Design review of a nanobody against a Mytilus C-type lectin domain

The target is a C-type lectin domain-containing protein from the mussel Mytilus, and the sequence used may be a single domain of it.

Target sequence: MHRQLYVPPSCADCYSYATSTYRIIEDTVDWKTARNSCYNFGGKLVELETKEENEFIKDTLTYRNADATYYLGGYMFNANDGIRWITTPSQAMTFTDWAAGEPNNPITELCLGSYGPFKYQWIDLPCNWLKSYICEFQE

Starting nanobody (VHH), numbered sequentially rather than by an antibody scheme: QVQLVESGGGLVQAGGSLRLSCAASGFTDNNYYGAWYRQAPGKEREWVAAIGPSGSSTKYADSVKGRFTISRDNAKNTVYLQMNSLKPEDTAVYYCYVDAYYTYWGQGTQVTVSA

Modelled complex:
Amino acid sequence: MHRQLYVPPSCADCYSYATSTYRIIEDTVDWKTARNSCYNFGGKLVELETKEENEFIKDTLTYRNADATYYLGGYMFNANDGIRWITTPSQAMTFTDWAAGEPNNPITELCLGSYGPFKYQWIDLPCNWLKSYICEFQE
Amino acid sequence: QVQLVESGGGLVQAGGSLRLSCAASGFTDNNYYGAWYRQAPGKEREWVAAIGPSGSSTKYADSVKGRFTISRDNAKNTVYLQMNSLKPEDTAVYYCYVDAYYTYWGQGTQVTVSA
Repeated sequence: MHRQLYVPPSCADCYSYATSTYRIIEDTVDWKTARNSCYNFGGKLVELETKEENEFIKDTLTYRNADATYYLGGYMFNANDGIRWITTPSQAMTFTDWAAGEPNNPITELCLGSYGPFKYQWIDLPCNWLKSYICEFQE
Repeated sequence: QVQLVESGGGLVQAGGSLRLSCAASGFTDNNYYGAWYRQAPGKEREWVAAIGPSGSSTKYADSVKGRFTISRDNAKNTVYLQMNSLKPEDTAVYYCYVDAYYTYWGQGTQVTVSA
């Protein structure tokens, strides 16, 4: 069975690495809206499961000279487990890139973000804050 | 209403010190990330230092590491930048940056370091 190589539609804010395409969305919304927006585009909020993937995203944000917070596909389903990827909520993260002193947000519904002033390392933040976000599309 | 007001800028000789303050009003708690940026004439704005909500997470640009210290006083909702061993290349407008529900920028304060 031959599969045609997927070529995504024209996208000025899209970047490709390995088998994934990432779209950087500068519009700011709460985490749930960001998640639903990525689903409506046919993808998901980005999940950075390897050092190599994470470094690609950090390099991309550095290239854009982006100094914002970007929601990722991490969510705290319950306090005892910490933040997990939304597509694999039963699995603890094996790779992380927490900024020094993170996670440290004391309370509430918590979501995962990449924070520009901490060199795009990870922070936990309230899910109702309005932030940019990154969608991931897999072939 | 959130407002960020920078103060403490001015003219200083090389080797001197200044302390910048960023008074953050309109927040109901201290759950925000603070930072300082600067912009020299004809240059792009550059990140200088950042601090997390508790004050325990800090990060510095290589060009200022060891000379500048970011800190915060959560009782006063104020973020500080202590600038020591100042050099002419530190001359810039310094901007306070706060990341919380929204992203907020201050109006800037001028720092001029004379040779």

The site spans strands and loops of the target. It includes an acidic and polar region around Glu102 and Asn105, a largely nonpolar patch of Tyr115, Pro117 and Phe118, the loop from Asn128 to Lys131, and a polar stretch around Asp67. All structures and outcomes here are predictions from a structural model, and none has been verified by experiment.

The first trial is G34K in CDR1, where the binder's glycine only grazes the target's Tyr115. The substitution appears to impair predicted binding severely. No reliable pose emerges, so there are no new contacts to interpret, though a long, charged side chain may not fit here.

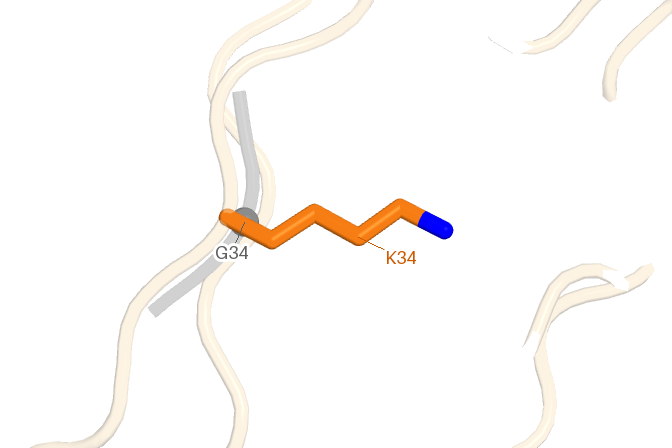
G34K, with no target residue close enough to be drawn; close-ups show the old side chain in gray, the new one in orange and target residues in blue. Only one of the repeated predictions is pictured each time, with dashes for its possible hydrogen bonds; only those that persist from model to model count as bonds in the text.

Y101W changes a CDR3 tyrosine that lies against the target's Asn128, Trp129 and Leu130 and shares a backbone hydrogen bond with Leu130. For predicted binding, it is strongly detrimental. The model cannot place the variant with confidence, perhaps because the double ring is too bulky beside this loop.

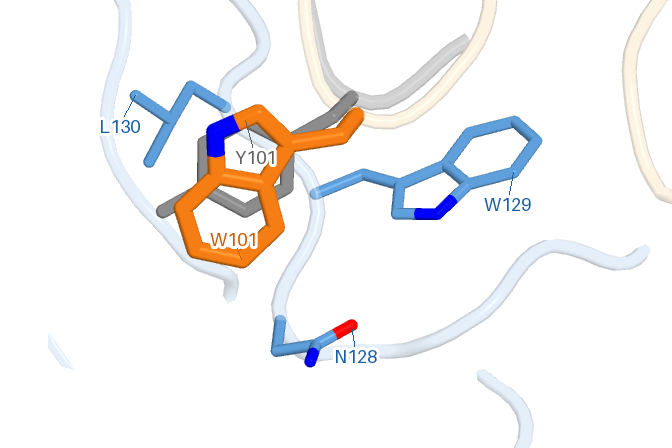
Y101W beside the target's Asn128, Trp129 and Leu130.

S57Y replaces a CDR2 serine that hydrogen bonds to the backbone of the target's Ala100 and touches Phe118. Predicted binding deteriorates. The tyrosine rests on the target's Ala99, Ala100 and Phe118 and hydrogen bonds to Gln121, but the backbone bond is gone. That short polar link may be worth more than the added surface.

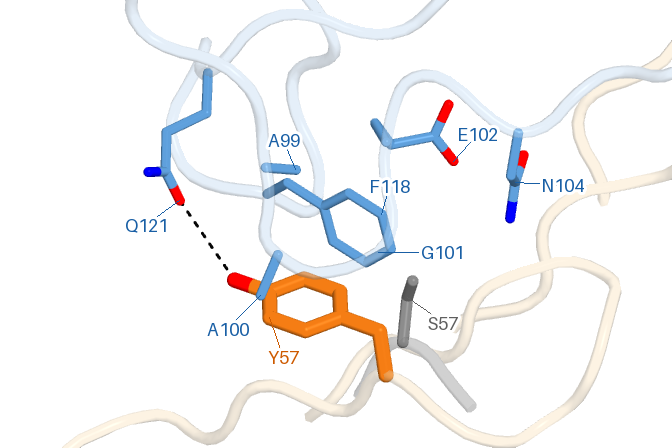
S57Y with the target's Ala99, Ala100, Phe118 and Gln121.

Y101M returns to the binder tyrosine that lies along the target's Asn128, Trp129 and Leu130. It appears to have essentially no effect on predicted binding. Methionine loses the packing on Leu130 but keeps the backbone bond to it and still touches Asn128 and Trp129, suggesting that a flexible, uncharged chain can stand in for the ring. The working design keeps tyrosine.

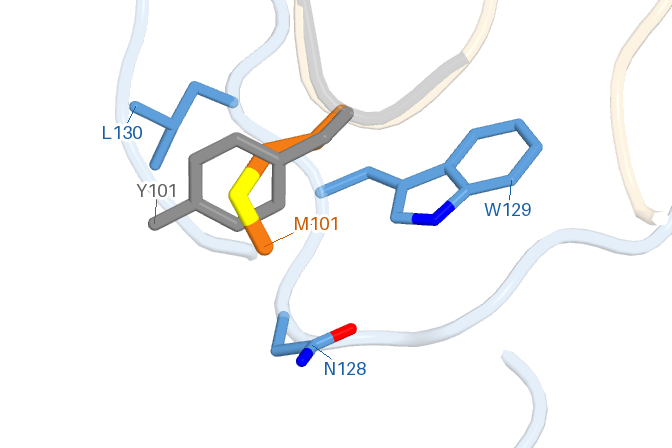
Y101M with the target's Asn128, Trp129 and Leu130.

A100D alters the neighboring CDR3 alanine, which sits against the target's Trp129 and hydrogen bonds through its backbone to Lys131. In the model, it is highly detrimental to binding. No dependable pose is found. Despite the nearby lysine, a larger, charged group is probably hard to accommodate against the tryptophan.

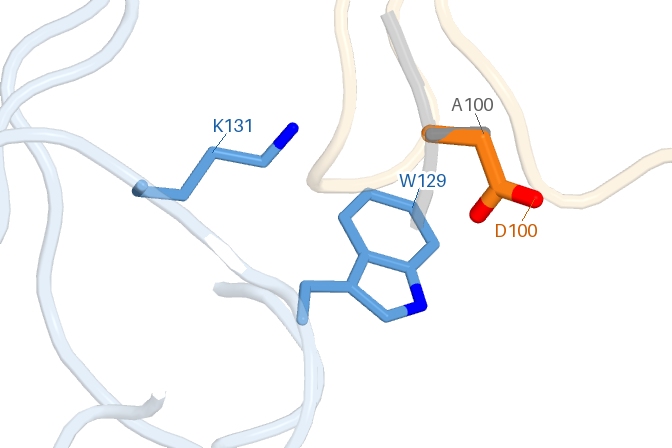
A100D laid onto the earlier design's pose, with the target's Trp129 and Lys131.

G52W is in CDR2, at a glycine that makes only marginal contact with the target's Phe118. Predicted binding deteriorates sharply. The complex is no longer modelled with confidence, and a plausible reading is that the space beside Phe118 is too tight for tryptophan.

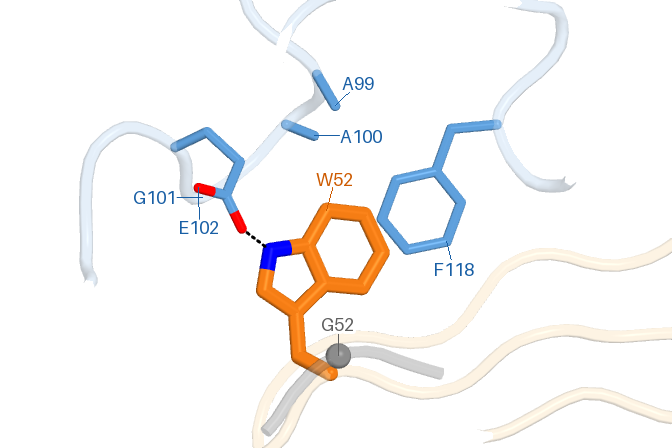
G52W near the target's Ala99 to Glu102 and Phe118.

D99Q changes a CDR3 aspartate that hydrogen bonds to the target's Thr69, touches Tyr115 and forms a salt bridge with Lys131. It appears to improve predicted binding greatly, and it enters the working design. Glutamine lies against all three residues and hydrogen bonds to Lys131, while the backbone of the binder's Tyr101 gains its own bond to that lysine. A longer, neutral amide may suit this partly enclosed spot better than a charge, even at the cost of a salt bridge.

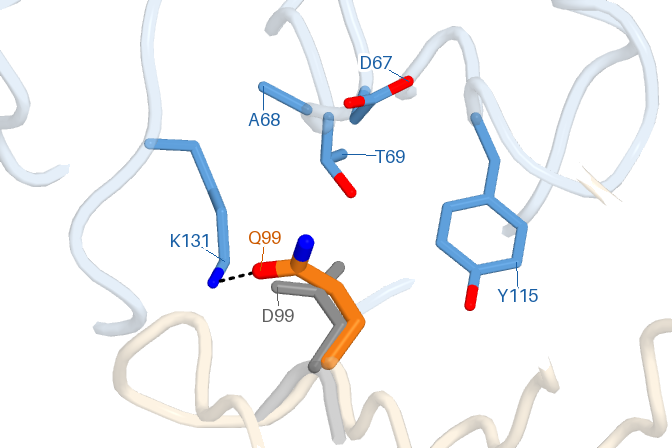
D99Q with the target's Thr69, Tyr115 and Lys131.

Y101K replaces the binder tyrosine that now contacts the whole target stretch from Asn128 to Lys131. For predicted binding, it is very detrimental. The lysine keeps Trp129 and Leu130 but loses Asn128 and the backbone bond to Lys131. Elsewhere, the binder's Tyr37, Tyr97 and Gln99 lose packing on Pro117, Tyr115 and Thr69, respectively. A positive charge near the target's Lys131 may unsettle the wider interface.

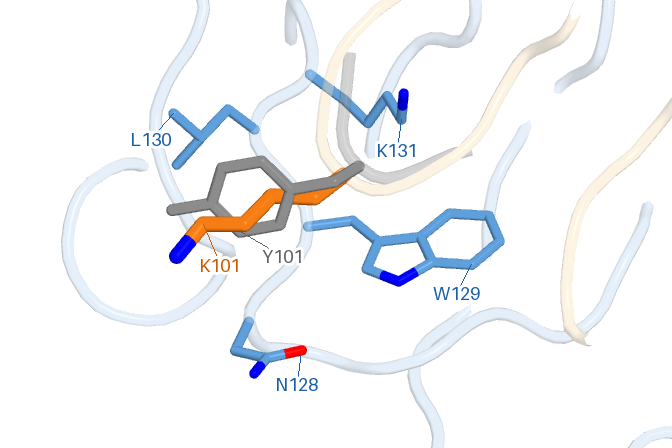
Y101K with the target's Asn128 to Lys131.

K59L acts on a CDR2 lysine that rests on the target's Phe118 and Lys119 and hydrogen bonds to Gln121. Predicted binding improves, and the substitution is carried forward with D99Q. Leucine gives up the hydrogen bond but keeps both packing contacts. It probably offers a better nonpolar partner for Phe118 while removing a like charge beside Lys119.

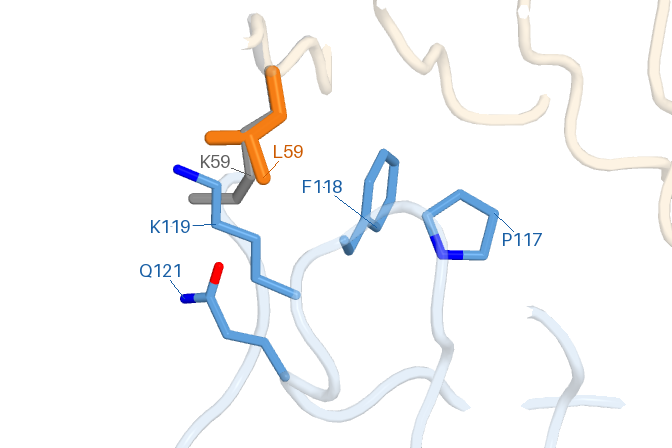
K59L with the target's Phe118, Lys119 and Gln121.

Y33M replaces a CDR1 tyrosine that nestles among the target's Glu102, Tyr115, Phe118 and Ile123, hydrogen bonding to Glu102 and the backbone of Asp124. It appears to impair predicted binding severely. No trustworthy pose results. Methionine has neither the flat ring nor the hydroxyl, and this pocket likely depends on one or both.

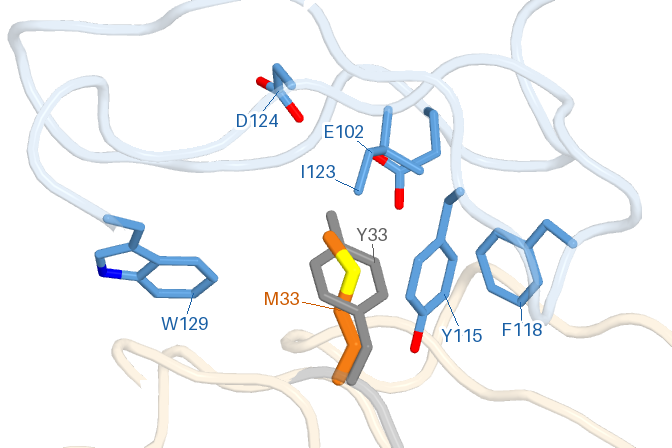
Y33M among the target's Glu102, Tyr115, Phe118, Ile123 and Asp124.

Y97L changes a CDR3 tyrosine that hydrogen bonds to the backbone of the target's Asp67 and lies against Tyr115 and Pro117. For modelled binding, it is detrimental. Leucine scarcely reaches Asp67 and Tyr115. The binder's Tyr37 and Gln99 gain bonds to the target backbone at Ala66 and Asp67, but Gln99 loses its packing on Thr69 and Tyr101 its bond to Lys131. The shorter side chain seems unable to span the gap that tyrosine fills.

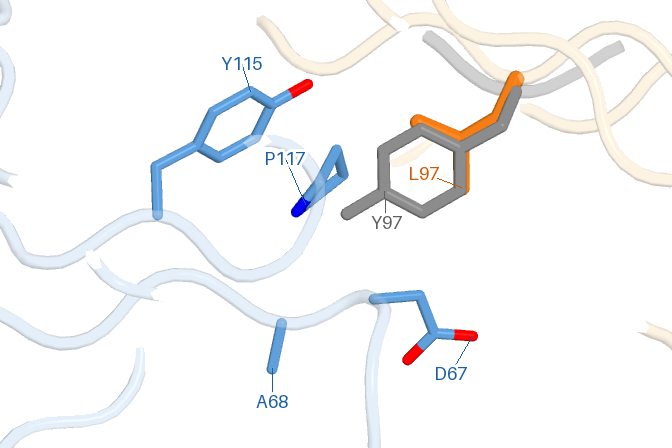
Y97L with the target's Asp67, Tyr115 and Pro117.

Y101V puts a short, branched side chain in place of the binder tyrosine along the target's Asn128 to Lys131. Predicted binding deteriorates. Both backbone bonds survive, but valine lies only against Trp129, and the binder's Gln99 loses its packing on Thr69. Set beside methionine, this suggests that the side chain needs enough reach to cover Asn128 as well.

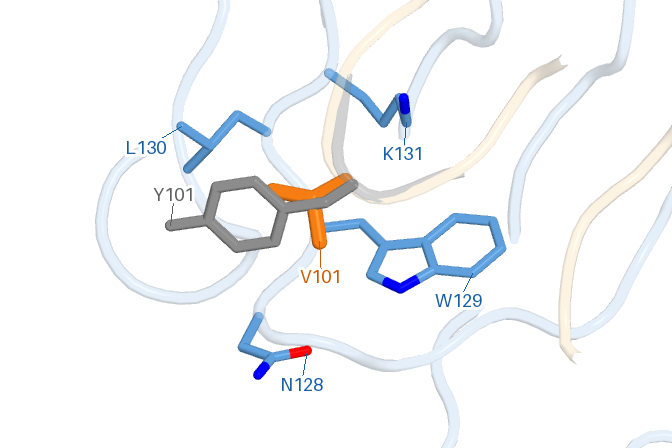
Y101V with the target's Asn128 to Lys131.

Y33I revisits the CDR1 tyrosine that bonds to the target's Glu102 and Asp124 and contacts Tyr115, Phe118 and Ile123. It appears to weaken predicted binding greatly. As with methionine, the model finds no convincing pose, so nonpolar character alone seems insufficient in this pocket.

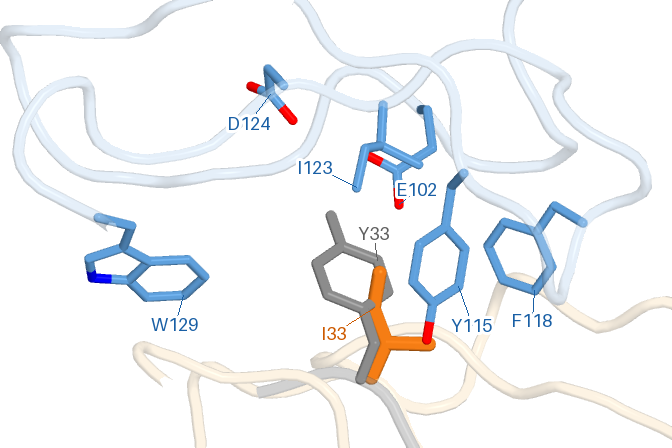
Y33I among the target's Glu102, Tyr115, Phe118, Ile123 and Asp124.

P53Y replaces a CDR2 proline that only brushes the target's Glu102. For predicted binding, it is strongly detrimental. The tyrosine contacts just the target's Pro106. That does not explain so large a loss, although a rigid ring may be a poor match for the polar, acidic surface nearby.

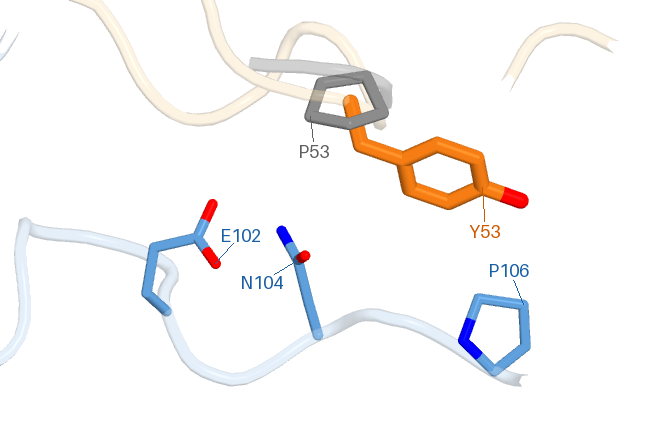
P53Y near the target's Glu102, Asn104 and Pro106.

P53R changes the same binder proline at the edge of the target's Glu102. Predicted binding improves, and the substitution joins the working design. Arginine forms salt bridges with Glu102 and Asp124, hydrogen bonds to Asn104 and the Asp124 backbone, and lies against Asn104 and Asn105. Charge complementarity likely outweighs the packing that the binder's Ser57 loses on Phe118 and Gln99 loses on Thr69.

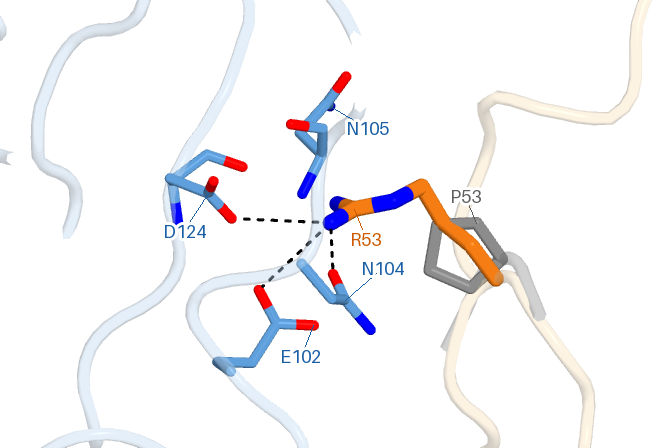
P53R with the target's Glu102, Asn104, Asn105 and Asp124.

A100G removes the methyl group of the binder alanine that touches the target's Trp129 and bonds through its backbone to Lys131. It appears to leave predicted binding about the same. Glycine loses the Trp129 contact but keeps the bond, which suggests that the methyl adds little. Alanine stays in the working design.

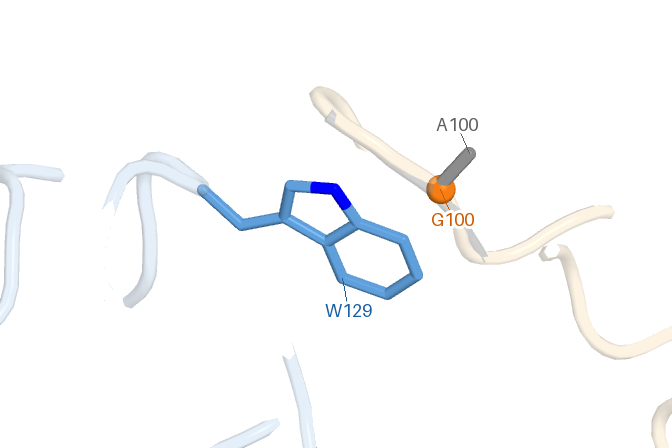
A100G beside the target's Trp129.

The best design overall is D99Q + K59L + P53R, which has a confidently modelled interface and is predicted to bind far better than the starting nanobody.

Final sequence: QVQLVESGGGLVQAGGSLRLSCAASGFTDNNYYGAWYRQAPGKEREWVAAIGRSGSSTLYADSVKGRFTISRDNAKNTVYLQMNSLKPEDTAVYYCYVQAYYTYWGQGTQVTVSA

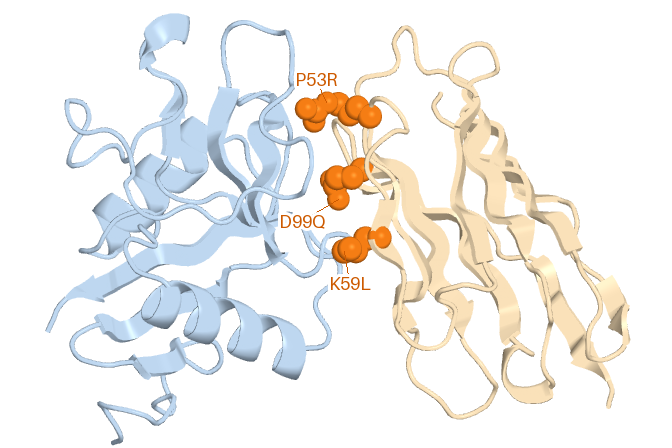
The whole final complex, with the target in pale blue, the binder in pale orange and the side chains that differ from the start as orange spheres.

The predictions favor a binder anchored by tyrosines. Its Tyr33 fills the pocket formed by the target's Glu102, Tyr115, Phe118 and Ile123, and its Tyr97 spans Asp67, Tyr115 and Pro117. Binder position 101 does best with tyrosine or methionine along the Asn128 to Leu130 loop. Around these anchors, the model prefers neutral glutamine at 99 beside the target's Lys131, leucine at 59 against Phe118 and Lys119, and arginine at 53 facing Glu102 and Asp124. Framework residues, including Tyr37 and Trp47 on the target's Pro117, also contribute contacts but remain untested.

Small residues are favored at the other binder positions tried: glycine at 34 and 52, serine at 57, and alanine or glycine at 100. The predictions argue against bulk or charge in those places, aliphatic replacements at 33 and 97, tyrosine at 53, and tryptophan, lysine or valine at 101.